Side-chain changes in a minibinder against clathrin heavy chain

The target was this sequence from the clathrin heavy chain of Emiliania huxleyi: MLYKRAKKWSKSVELSKKDKVWDEAIETTAESGDSAIAEELINFFVEQKLNTCFAAALYTCYAQLRPDVVMELAWRNNLNDFAMPFMVQTMREITNKLDTLVEKERKKEEAAAEEKKKAEE

The starting design was a minibinder of 73 residues: PSAKEKKKAEYREVMKNLRKIAKKDKGNAKIYNEMIKILEPPVEKDEVDKVDDKDFKEFAKLVKEVDRKLEAR

The site was a mostly helical stretch of the target. Its nonpolar residues M71, M84, M87, V88, M91, I94 and L98 were bordered by W75, N80 and charged groups such as D68, E72, D81, R92, D99 and E105. The binder faced it with its second and third helices. Every structure and binding outcome here was computed, not measured. Each round altered the template, meaning the best design so far; changed residues belong to the binder, and the partners they touched to the target.

Round 1 made the changes E34M and V66L. E34 had touched target M71 and hydrogen-bonded to W75, close to the like-charged E72, while V66 lay against M91, I94 and L98. Predicted binding was improved, and this became the template. M34 packed against M71 and E72, and L66 kept M91 and I94. Relief of charge repulsion may have outweighed the lost hydrogen bond, though the leucine could also have contributed.

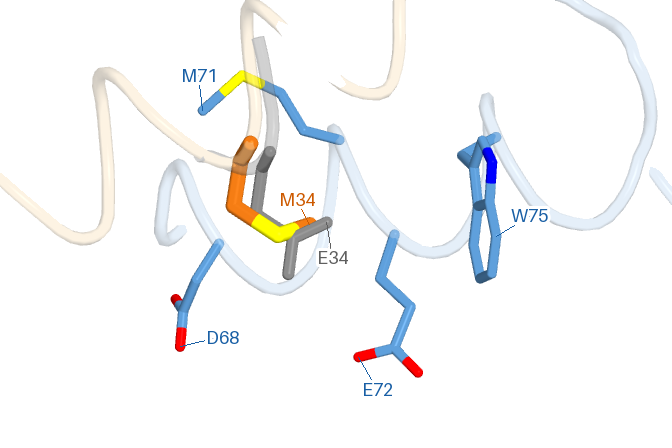
E34M beside target D68, M71, E72 and W75, with the old side chain gray, the new one orange and the target blue. Throughout, dashed lines are the polar contacts of just the one model drawn; the text goes by what most predictions agree on, which may be fewer bonds.

Round 2 tried N28W and V51L, two loop positions that had touched target I94 and the D81–M84 pair, respectively. Predicted binding was essentially unchanged, so the template stayed. W28 still met only I94, and L51 kept D81 alone. The extra bulk apparently found no new surface to cover.

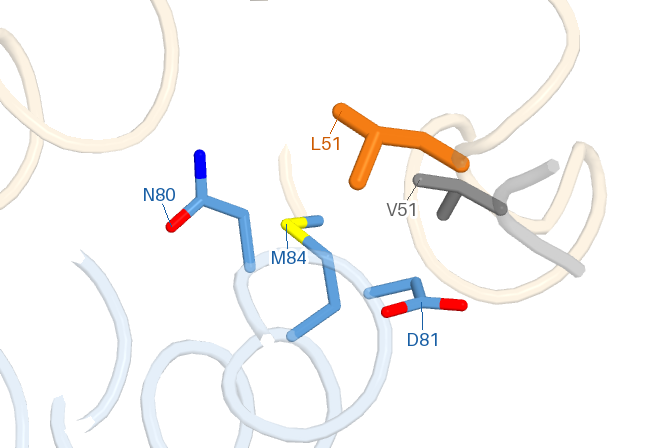
V51L with target N80, D81 and M84.

Round 3 combined M34K with P41S. M34 had rested on target M71 and E72, and P41 had grazed W75 and N80. The result was a large predicted loss. The binder shifted pose, and neither new residue held a steady contact. Lysine might have paired with E72, but perhaps a nonpolar partner for M71 mattered more; serine could also have been responsible.

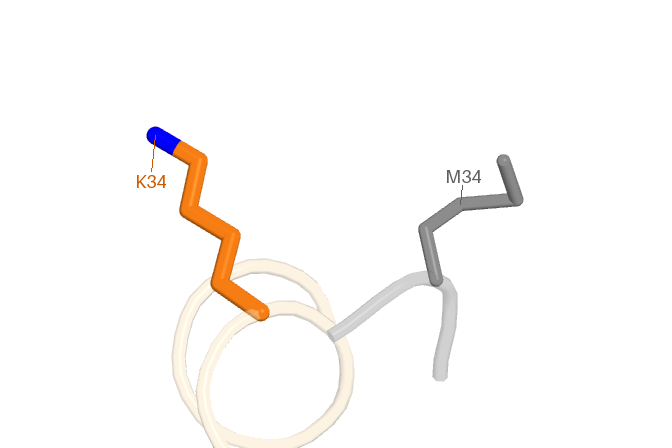
M34K, with the template laid onto the variant's pose.

Round 4 introduced E10Q, P42L and D53L. Of the old residues, only P42 had a steady partner, target N80. Predicted binding was stronger, and all three changes were kept. L42 reached both N80 and D81, binder I38 gained a backbone hydrogen bond to N80, and binder K50 met D81. Positions 10 and 53 stayed out of contact. Replacing proline may have settled the helix, while removing two acids may have eased the approach to an acidic site.

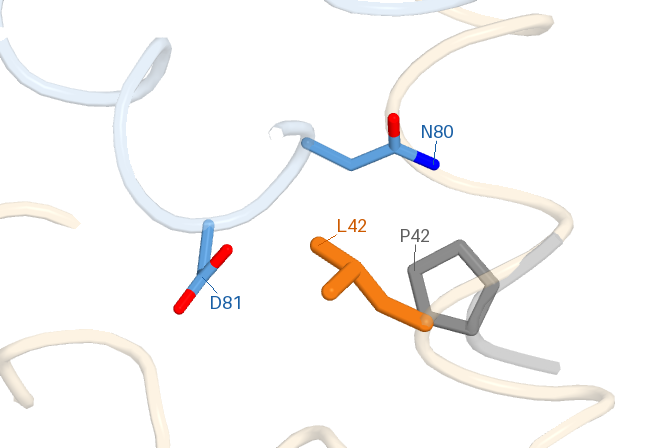
P42L with target N80 and D81.

Round 5 tested K69M and L70M. K69 had touched target T95 and formed a salt bridge with D99, and L70 had leaned on L98. This variant was expected to be a much weaker binder. It could not be placed reliably, so its contacts were unknown. Losing the charge pair, or trading leucine for a more flexible chain, may have loosened the third helix's hold.

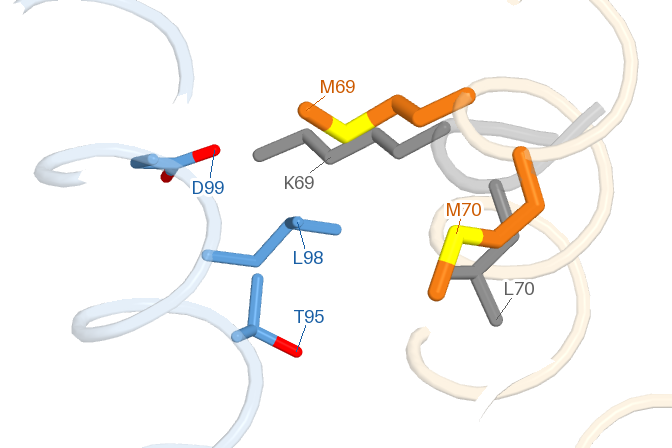
K69M and L70M, laid onto the template's pose, with target T95, L98 and D99.

Round 6 paired P1M, at a position with no steady contact, with P41A, where proline had only brushed target N80. The predicted effect was positive, and the variant became the template. A41 lightly touched W75 and N80, and binder M1 found no partner. Binder I31 gained contacts with target P67 and M71, and K45 with N78, although I38 lost A74 and W75. Alanine favors helices and may have reseated this one, but its effect was not isolated.

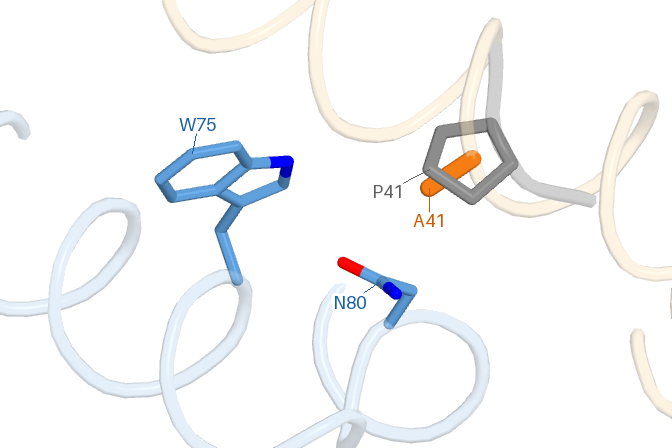
P41A with target W75 and N80.

Round 7 made I38L and L62Y. I38 had sat against target M71, N80 and M87, and L62 against V88, M91 and R92. Predicted binding was sharply reduced. In a different pose, L38 lay on M91 and I94, and Y62 had no steady partner. Either the altered branching or the bulky ring may have spoiled a close fit.

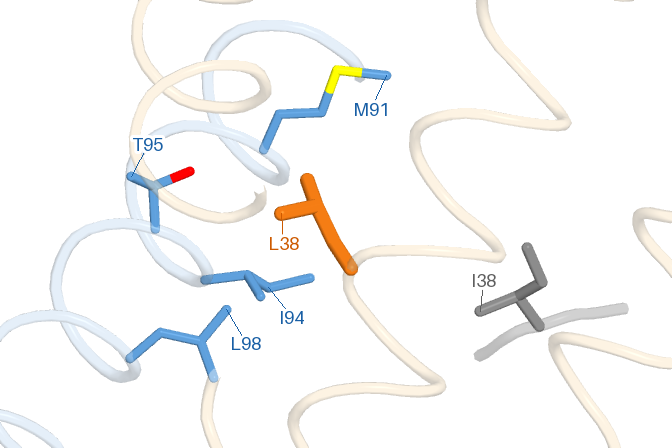
I38L with target M91, I94, T95 and L98, the template laid onto the variant's pose.

Round 8 tried M35S and L62F. M35 had spanned target M71, M87, T90 and M91, with L62 again on V88, M91 and R92. Predicted binding was much weaker. S35 only skimmed I94, and F62 moved to T95 and D99. Both aromatic replacements at 62 had left leucine's partners, suggesting too little room for a ring, though each came with another change.

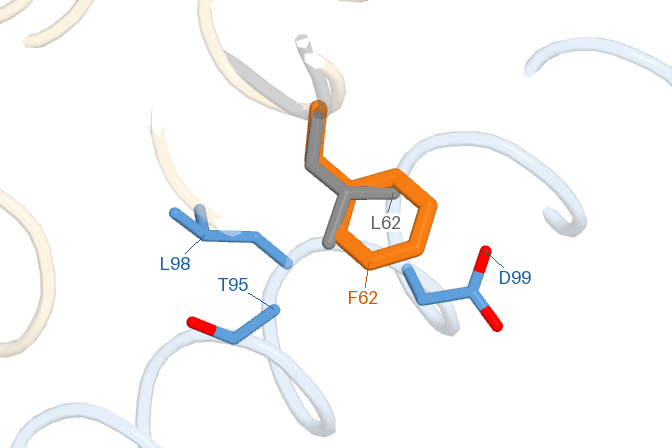
L62F with target T95, L98 and D99, the template laid onto the variant's pose.

Round 9 combined D55L and R73H. D55 had lightly touched target M84, P85 and V88, while R73 lay on L98 and V102 and formed a salt bridge with E105. A large predicted loss followed. The pose changed, leaving both new residues without steady contacts. The contacts did not reveal which change had displaced the binder.

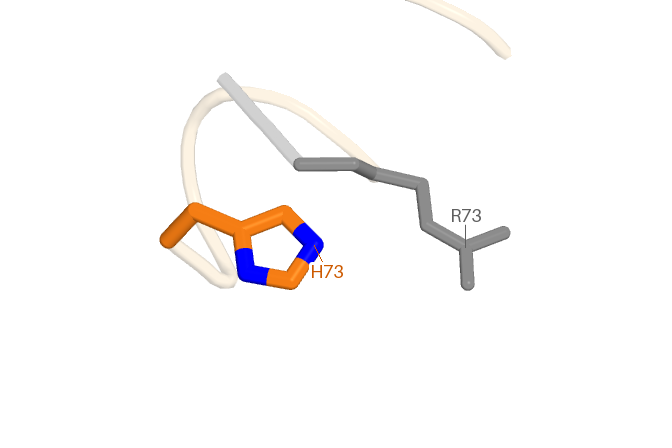
R73H, with the template laid onto the variant's pose.

Round 10 tested M34L and L66A, whose predecessors had covered target M71 and E72, and M91 and I94, respectively. The predicted effect was strongly negative. L34 kept its partners and added D68, but A66 merely grazed L98, L101 and V102, and several contacts elsewhere vanished. Alanine's short reach seemed the likelier cause.

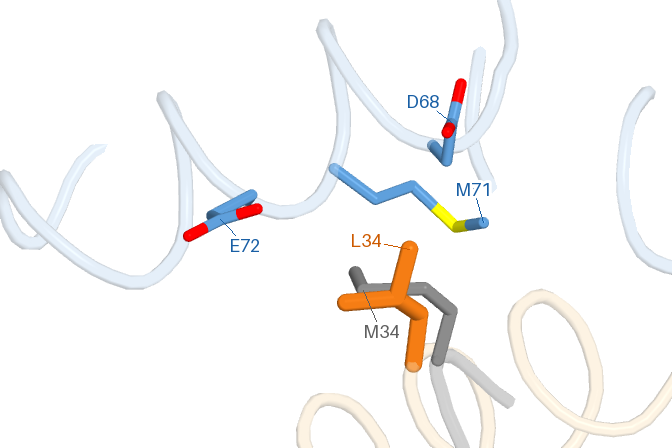
M34L with target D68, M71 and E72, the template laid onto the variant's pose.

Round 11 introduced K30Y and L42K. K30 had been at the fringe of target D68, and L42 against N80 and D81. Predicted binding was reduced. Y30 packed on D68 and K42 formed a salt bridge with D81, but binder N28, I31 and K45 lost their contacts with target I94, M71 and N78, respectively. An exposed charge pair may have been poor compensation for lost packing.

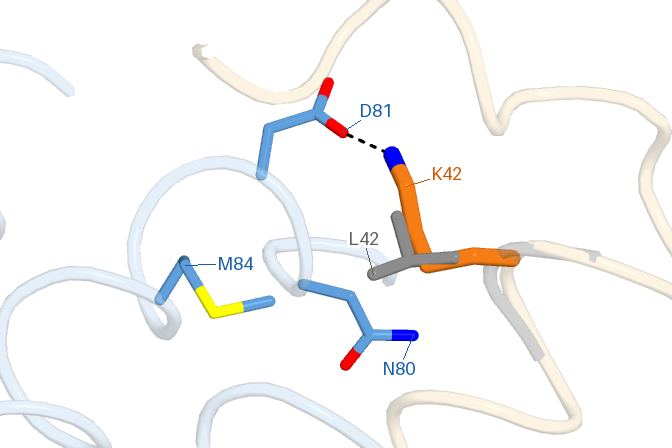
L42K with target N80, D81 and M84.

Round 12 made K45F and R73F. K45 had hydrogen-bonded to target N78, and R73 had engaged L98, V102 and E105. The variant was expected to be a far weaker binder, and no dependable pose emerged. Rigid rings may have fitted poorly where flexible, charged chains had lain.

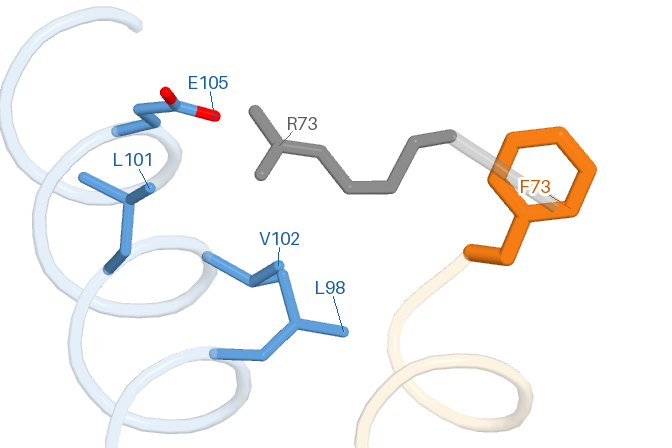
R73F, laid onto the template's pose, with target L98, L101, V102 and E105.

Round 13 paired E47Q, at an acid near target D81, with R73L, again replacing the partner of L98, V102 and E105. Predicted binding was about the same, and the template was retained. Q47 brushed N78 and N80, and L73 brushed L98 and V102. The E105 salt bridge thus appeared dispensable, unless relief of repulsion at 47 had offset its loss.

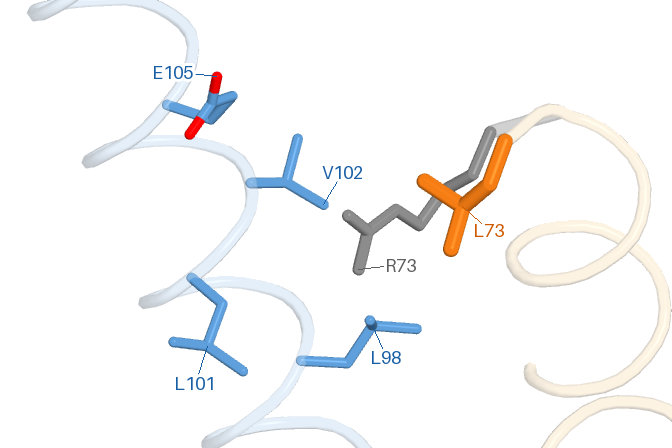
R73L with target L98, L101, V102 and E105.

Round 14 tried M35G and L42M. M35 had contacted target M71, M87, T90 and M91, and L42 had contacted N80 and D81. There was no clear predicted gain or loss, so neither change was kept. M42 held leucine's partners, while G35 scarcely touched M71 and M87. Binder I31 reached target T90 and I94, and Y32 reached M91, perhaps filling in for methionine. This tolerance cast further suspicion on L62F in round 8.

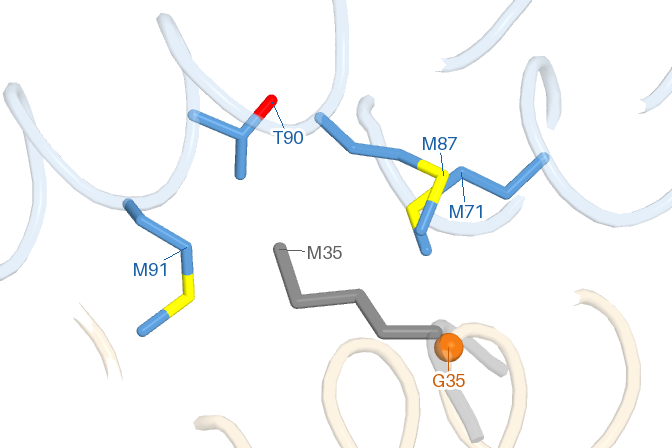
M35G with target M71, M87, T90 and M91.

Round 15 combined A41I and D55Q. Both old residues had made only light contacts, A41 with target W75 and N80, and D55 with M84, P85 and V88. Predicted binding was far weaker, with no trustworthy pose. Isoleucine may have crowded position 41, or the aspartate, also replaced in round 9, may have stabilized the start of the third helix.

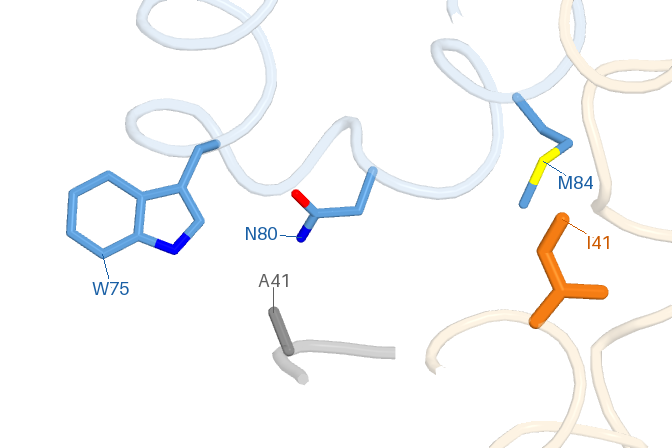
A41I, laid onto the template's pose, with target W75, N80 and M84.

Round 16 tested K30L, Y32R and I38V. K30 had grazed target D68, Y32 had rested on I94, and I38 on M71, N80 and M87. The predicted loss was large, and the binder's placement was uncertain. A charge beside I94 or a shorter chain at 38 could have weakened nonpolar packing, but the three changes could not be separated.

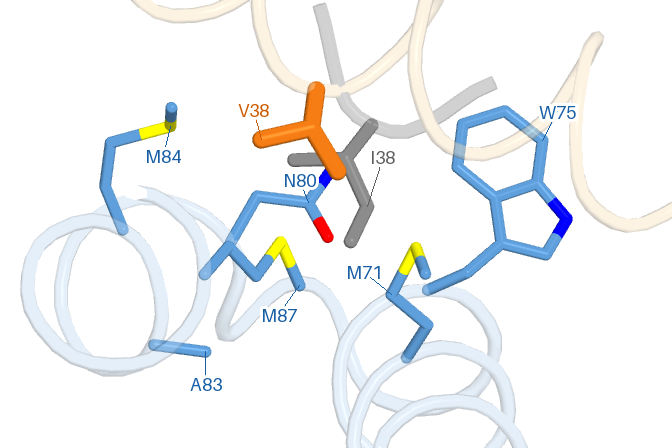
I38V with target M71, W75, N80, A83, M84 and M87.

The best design was the template from round 6, carrying P1M, E10Q, E34M, P41A, P42L, D53L and V66L. It had a confidently modelled interface and was expected to be a much stronger binder than the start. Its sequence was: MSAKEKKKAQYREVMKNLRKIAKKDKGNAKIYNMMIKILEALVEKDEVDKVDLKDFKEFAKLVKELDRKLEAR

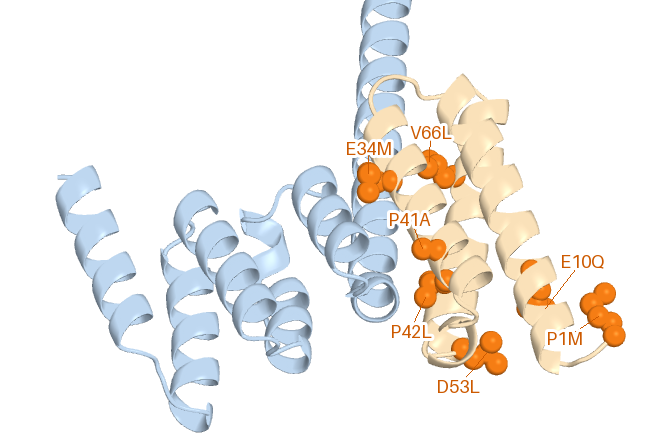
The whole final complex, with the target pale blue, the binder pale orange and side chains that differ from the start as orange spheres.

The predictions favored broad nonpolar coverage of the target's M71, M87, M91 and I94, supplied by binder I31, Y32, M34, M35, I38, F59, L62 and L66. Within that face they favored methionine at 34, isoleucine at 38 and leucine at 62 and 66, while 35 tolerated glycine in one pairing. Near target N80 and D81, they favored alanine at 41 and leucine or methionine at 42. At the rim, the best design retained binder K45 against target N78, E58 against R92, and K69 and L70 against D99 and L98, along with D55; arginine at 73 appeared replaceable by leucine. Because changes always came in groups, the warnings were tentative, but the predictions argued against rings at 45, 62 and 73, charges at 32, 34 and 42, a branched chain at 41, and shorter chains at 38 and 66.